Side-chain swaps in a minibinder against a RimJ/RimL family N-acetyltransferase

A phenylalanine on one of the target's helices marked the site, its ring flanked by glutamines, histidines and an arginine. The target was a RimJ/RimL family protein N-acetyltransferase from Alphaproteobacteria, and the binder was a 72-residue minibinder. All structures, and all gains, losses and neutral effects, were computed rather than measured.

Target sequence: MSATTVSDVRATVLPPVPPDLAARGLGLRPETAQDQDFLRTLYVSVRWEELAAAEWSDDAKVGFLSQQFIFQTRHYKTHYAGAAWGIITDGGDPVGRLYLHQGPSDLRIIDISLLPSHRGQGIGAGFIRAVFAQGAVAGTGVSIHVEMFNHAARRLYERLGFVQTGDDKGVHRRMDWFPPST

Starting binder: MRRRRRAEEFKIVLRAFAEILFYMRDYLDDNDDDEEVEELYNFRENEYEKLVARLKRLDDDDDDDEIFFFFL

In silico complex, binder last:
Amino acid sequence: MSATTVSDVRATVLPPVPPDLAARGLGLRPETAQDQDFLRTLYVSVRWEELAAAEWSDDAKVGFLSQQFIFQTRHYKTHYAGAAWGIITDGGDPVGRLYLHQGPSDLRIIDISLLPSHRGQGIGAGFIRAVFAQGAVAGTGVSIHVEMFNHAARRLYERLGFVQTGDDKGVHRRMDWFPPST
Amino acid sequence: MRRRRRAEEFKIVLRAFAEILFYMRDYLDDNDDDEEVEELYNFRENEYEKLVARLKRLDDDDDDDEIFFFFL
Repeated sequence: MSATTVSDVRATVLPPVPPDLAARGLGLRPETAQDQDFLRTLYVSVRWEELAAAEWSDDAKVGFLSQQFIFQTRHYKTHYAGAAWGIITDGGDPVGRLYLHQGPSDLRIIDISLLPSHRGQGIGAGFIRAVFAQGAVAGTGVSIHVEMFNHAARRLYERLGFVQTGDDKGVHRRMDWFPPST
Repeated sequence: MRRRRRAEEFKIVLRAFAEILFYMRDYLDDNDDDEEVEELYNFRENEYEKLVARLKRLDDDDDDDEIFFFFL
């Protein structure tokens, strides 16, 4: 009998969908190769406004972001072995992603994003609270990085209970949620 | 006011370039024989340098002493 499955104590599972989100038709499943076109579209939709000052054609912006997506994806897959790569669905249709990696000291939200049609509706917050419960069961906090200019995301994370734990001198800011003491 | 907002939006573009360059360099560290990606990296690096030069002109107009505390 091999202990190789136990050697993946870092192997991350996706959280269960919160009951209130499941009642609304939302789901969460592992990604497959068939999701790559969706993930590129999602990435472009999330990052589009960052290129507002570039004064490029739409085609040039799409090309740039598609290249960025390709190389970000390789970076994630290379550096987060054993991560859970989740697709958020609505009625079975992909509408977002949730990427998680359980480390020895923290449960990392590598990436969470939603199509514009699904933002501002409590969906992201609901999944983040499910991740909090998962981190607490694992005996760790939850961590995330937020871009310095993304004040809306930072405010949301603060409302959910994240606190800044890294300095603010880079392009990203580390934030952590700590489970309540018992 | 408008100049400070435009400079901040331009810094966001520069961060996107820093991000793609970082990811491409990370790839090339393991794939140093990929000439297509190396050429793409050099193309994007040249664009990044042009945008940095453009930002320096904008900051000179804005009298902003926070210039060049970007990334890397």

The binder's first helix ran along the site, from target Glu55 past that ring, Phe71, to His79, with the second helix in support. Every swap below was made in the binder, and each mutant was compared with the working design, the best one up to that point.

1. With p.Glu19Asp and p.Tyr27His, both in the first helix, the modelled interface deteriorated sharply. Glu19 had formed a salt bridge with target Arg47, and Tyr27 had rested against target Phe71 and Arg74. No reliable complex emerged. The shorter acid may have lacked reach, or the smaller, more polar ring may have covered Phe71 poorly.

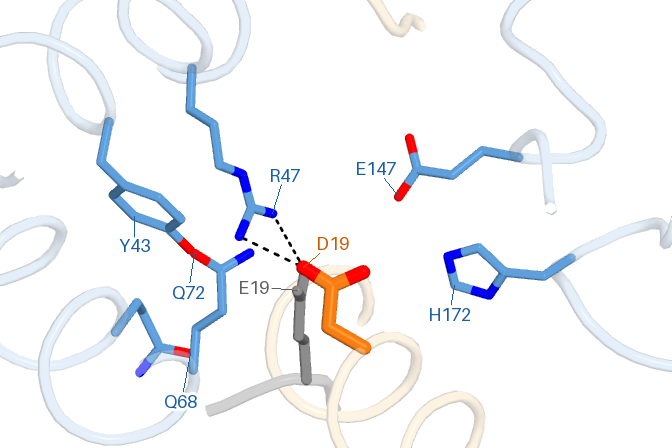
The p.Glu19Asp swap near target Arg47 and Glu147, with the old side chain gray, the new one orange and target residues blue. The close-ups each come from a single predicted structure, whose polar contacts are dashed; the description keeps to bonds found in a majority of the models.

2. The first-helix pair p.Ala16Tyr and p.Asp26Gln was predicted to impair binding severely. Ala16 had sat against target Phe64, its backbone hydrogen-bonded to Gln68, while Asp26 had hydrogen-bonded to target His75 and His79. The mutant found no convincing placement, perhaps because tyrosine crowded a tight spot or a neutral amide suited the histidines less well.

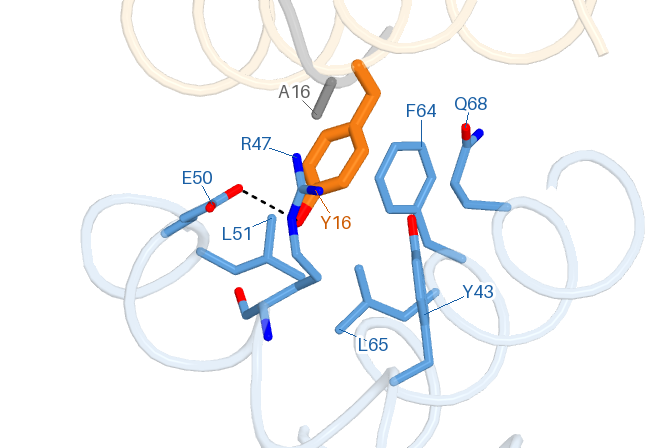
The p.Ala16Tyr swap amid target Leu51, Phe64 and Gln68.

3. Predicted binding was greatly reduced by p.Val13Met with p.Tyr23Ser, and the binder's position became uncertain. On the first helix, Val13 had touched target Leu51, Ala53 and Ala54, and Tyr23 had spanned target Phe71, Gln72 and His75. Methionine stayed nonpolar, but serine could hardly replace a broad ring, making it the likelier cause.

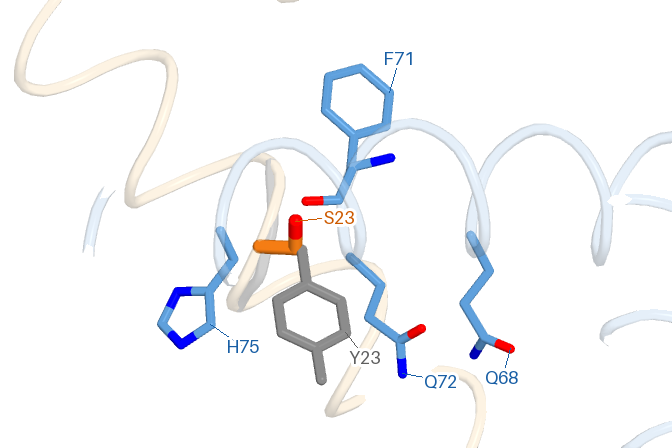
The p.Tyr23Ser swap, overlaid on the working design's pose, by target Phe71, Gln72 and His75.

4. The swaps p.Phe17Tyr and p.Glu19Trp left predicted binding essentially unchanged. Like phenylalanine, Tyr17 lay against target Trp56 and Phe64. Trp19 gave up the Arg47 salt bridge but escaped the like charges of target Glu50 and Glu147, hydrogen-bonding to Glu147 and packing against it, Val171 and His172. Binder Phe10 also settled onto target Ala53. Gains and losses may have cancelled, and the starting sequence remained the working design.

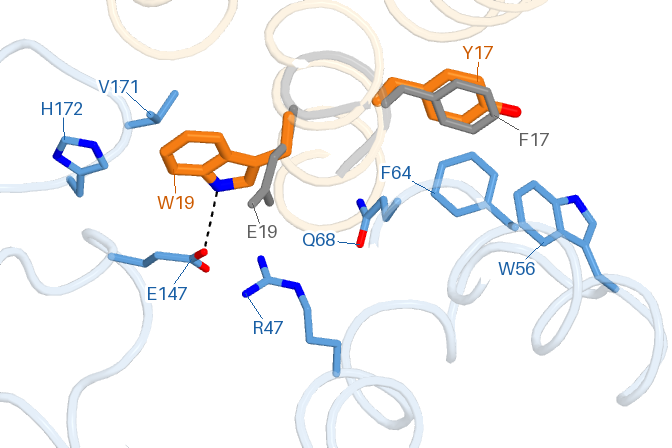
The p.Glu19Trp and p.Phe17Tyr swaps with target Arg47, Trp56, Phe64, Glu147 and Val171.

5. Combining p.Asp26Lys and p.Tyr27Leu was computed to be highly unfavorable. No dependable arrangement was found. Lysine put a positive charge where an acid had engaged target His75 and His79, close to Arg74, and leucine removed the aromatic face that had met Phe71 and Arg74. Either could have been responsible.

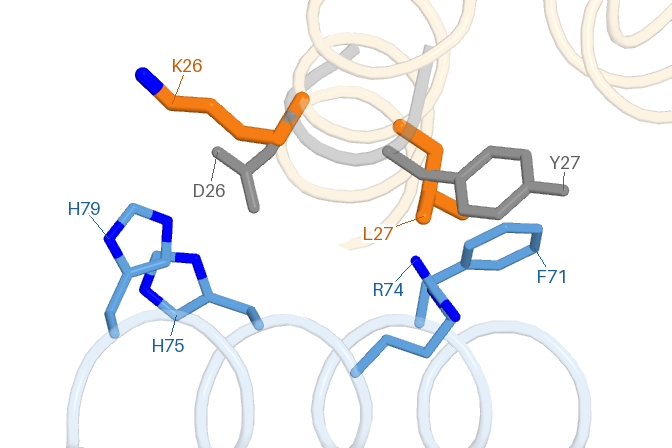
The p.Tyr27Leu and p.Asp26Lys swaps, overlaid on the working design's pose, beside target Phe71, Arg74, His75 and His79.

6. The mutant carrying p.Tyr23Asn and p.Leu40Gln was predicted to diminish binding strongly. Leu40, on the second helix, had leaned on target Gln67, and Tyr23 on the patch around Phe71. Replacing both with polar amides plausibly stripped away nonpolar packing, though the complex was too uncertain to show it.

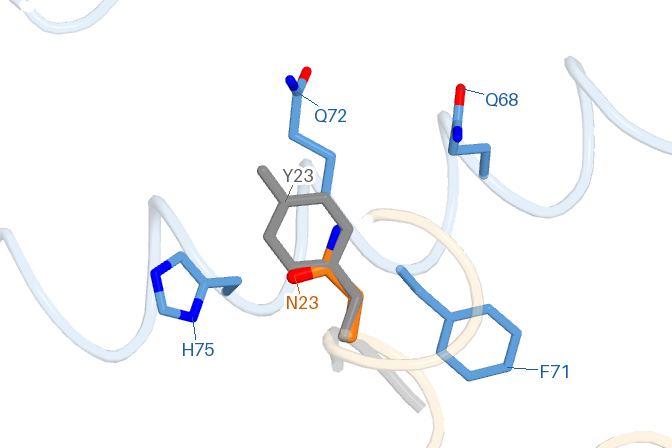
The p.Tyr23Asn swap, overlaid on the working design's pose, near target Gln68, Phe71 and His75.

7. After p.Glu19Lys and p.Met24Arg in the first helix, the modelled interface deteriorated badly and no trustworthy pose remained. Lys19 reversed the charge facing target Arg47, while Arg24 brought a charge where methionine had packed against target Phe71. Repulsion and the cost of burying a charge were both possible explanations.

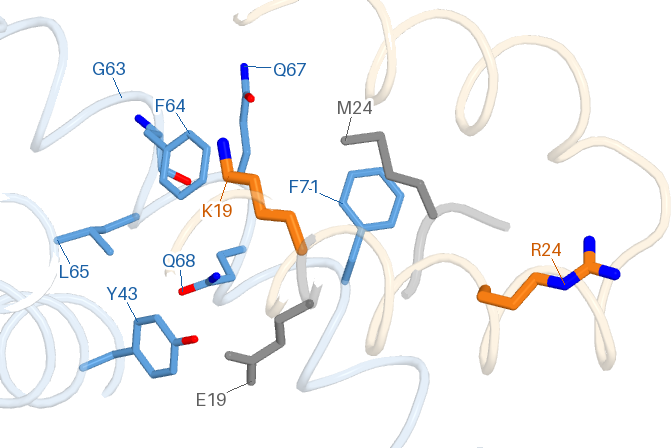
The p.Glu19Lys and p.Met24Arg swaps, overlaid on the working design's pose, with target Phe64, Gln67, Gln68 and Phe71.

8. Predicted binding was reduced by p.Phe10Met in the first helix together with p.Val37Leu in the second. Met10 made firmer contact with target Ala53, which phenylalanine had only grazed, and Leu37 met target Phe71 as valine had. These contacts did not explain the decline.

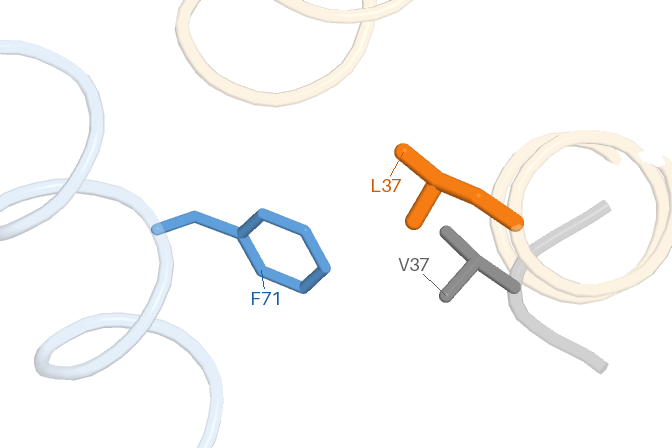
The p.Val37Leu swap next to target Phe71.

9. Together, p.Phe17Ala and p.Tyr23Asn were computed to be very unfavorable. The first helix lost the ring that had met target Trp56 and Phe64, as well as the one against Phe71, Gln72 and His75. Shedding so much aromatic surface probably explained why no credible complex formed in the model.

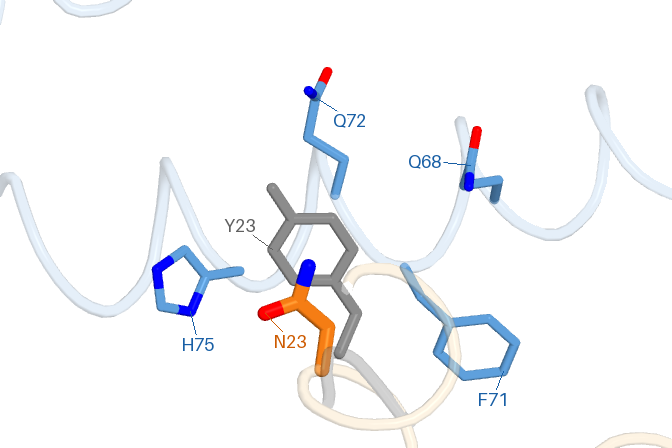
The p.Tyr23Asn swap, superimposed on the working design's pose, facing target Phe71, Gln72 and His75.

10. The pairing of p.Phe10Tyr and p.Asn31Asp was predicted to impair binding greatly, leaving the binder's placement unresolved. Phe10 had merely brushed target Ala53, and Asn31, in a loop, had no lasting target contact. The interface offered no clear reason for so large an effect.

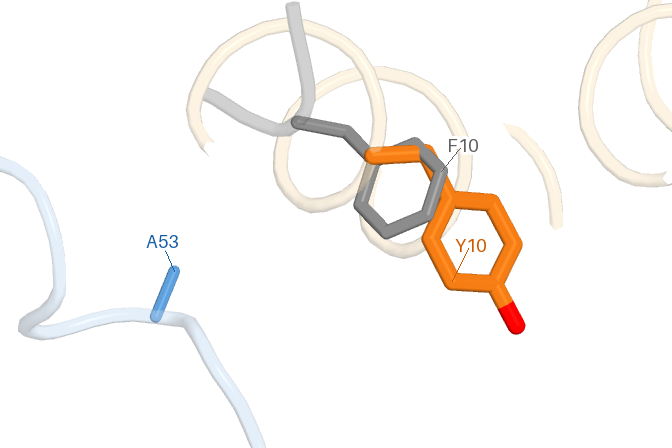
The p.Phe10Tyr swap beside target Ala53.

11. With p.Val13Leu and p.Asp26Glu, the modelled interface improved. Leu13 kept target Leu51, Ala53 and Ala54 as partners. Glu26 retained the hydrogen bonds to target His75 and His79 and now also packed against His75, which binder Phe22 ceased to touch. Binder Glu19 no longer lay near target Glu147. Extra reach with the same chemistry may have helped at either position. Both swaps entered the working design.

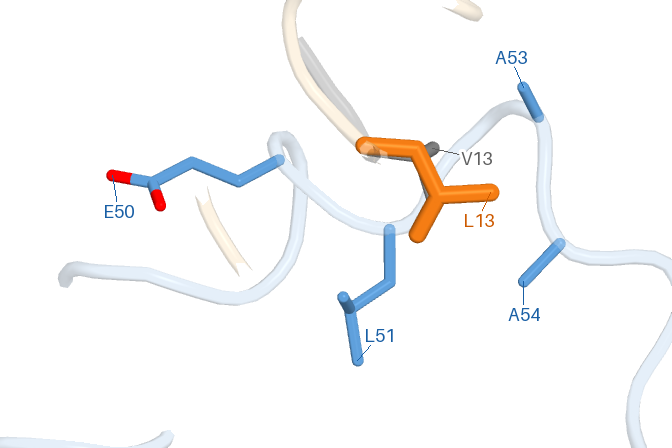
The p.Val13Leu swap among target Leu51, Ala53 and Ala54.

12. Introducing p.Phe10Met and p.Phe17Trp greatly reduced predicted binding. Phe10 had by now been resting on target Ala53, which Met10 scarcely reached. Trp17 still met target Trp56 and Phe64, but binder Ala16 lost Phe64, and Glu19 moved away from target Glu50. The larger ring may have nudged the helix outward, although methionine could also have contributed.

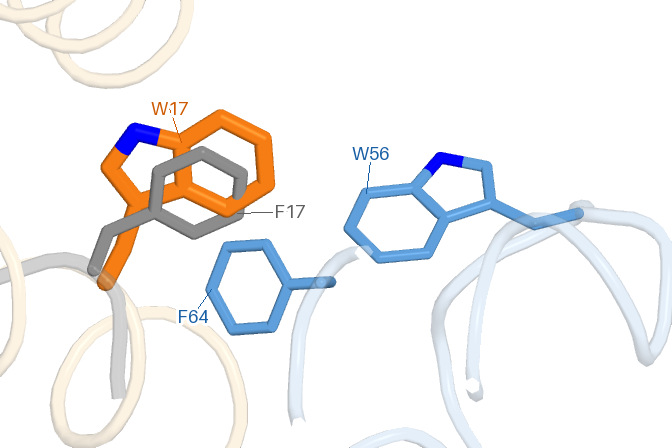
The p.Phe17Trp swap against target Trp56 and Phe64.

13. The swaps p.Tyr23Phe and p.Leu40Met were predicted to diminish binding. Phe23 preserved tyrosine's contacts, Met40 reached target Phe71 as well as Gln67, and binder Met24 gained Gln67. However, binder Glu19 again approached the like charge of target Glu147. That repulsion, or the missing hydroxyl, may have outweighed the added packing.

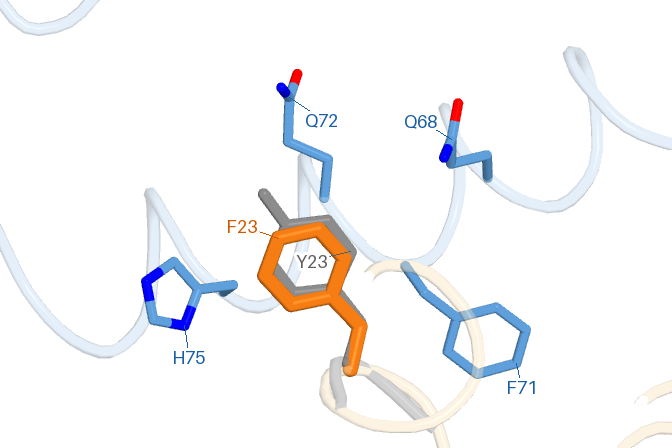
The p.Tyr23Phe swap with target Phe71, Gln72 and His75.

14. For p.Arg15Phe with p.Tyr27Gln, the modelled interface deteriorated steeply, with no well-defined pose. Arg15 had stretched from the first helix to target loop residues Phe149 and Val171, a reach that a rigid ring might not match. Glutamine meanwhile removed the ring against target Phe71 and Arg74, a loss it shared with the other swaps at position 27.

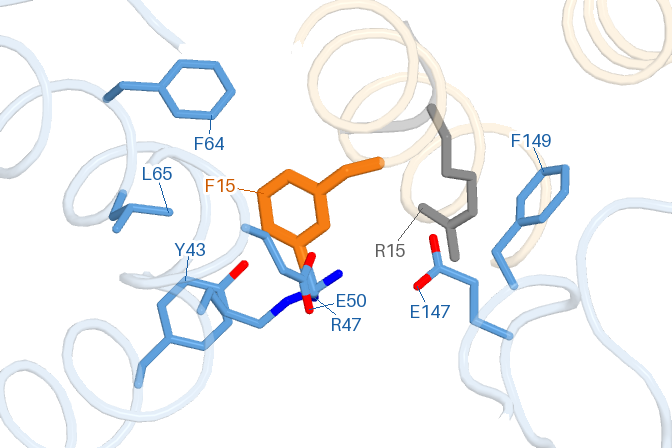
The p.Arg15Phe swap near target Glu50, Glu147 and Phe149.

15. The pair p.Ile20Leu and p.Leu51Phe was predicted to boost binding. Leu20 kept isoleucine's contacts with target Phe64, Gln67 and Gln68. On the second helix, binder Leu51 had made no sustained target contact, whereas Phe51 reached target Ala54 and Trp56. Binder Glu19 also drew clear of target Glu50. The new aromatic packing was an attractive explanation, though neither swap was tested alone. Both were kept.

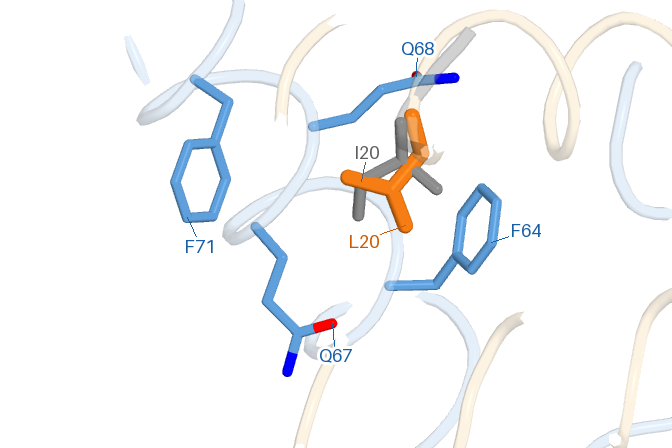
The p.Ile20Leu swap among target Phe64, Gln67, Gln68 and Phe71.

The best design overall carried p.Val13Leu, p.Ile20Leu, p.Asp26Glu and p.Leu51Phe. Its predicted binding was greatly improved over the start, and its confidently modelled interface also included a salt bridge between binder Asp30 and target Arg74.

Final binder: MRRRRRAEEFKILLRAFAELLFYMREYLDDNDDDEEVEELYNFRENEYEKFVARLKRLDDDDDDDEIFFFFL

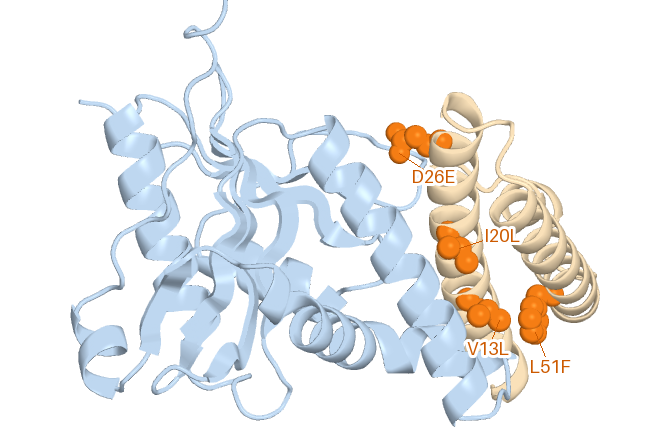
The final complex, with the target pale blue, the binder pale orange and the side chains that differ from the start as orange spheres.

Because the swaps came in pairs, preferences at single positions remained inferences. The predictions favored a broad nonpolar face, with binder Tyr23, Met24, Tyr27 and Val37 around target Phe71. Around target Trp56 and Phe64, they favored a phenylalanine-sized ring at binder position 17, a small residue at 16, and leucines at 13 and 20, with Phe51 adding cover from the second helix.

At the edges, the models favored an acid at binder position 26, preferably glutamate, for target His75 and His79. Binder Glu19 paired with target Arg47 and fared best when clear of Glu50 and Glu147, though tryptophan appeared tolerable there. Binder Arg6, Arg15 and Arg44 remained in place against target Glu55, Phe149 and Gln67, respectively.

The predictions argued against removing the rings at binder positions 17, 23 and 27, adding much bulk at 16 or 17, and placing positive charges at 19, 24 or 26. They favored modest changes in shape that preserved each contact's chemistry, along with new nonpolar contact beside target Trp56.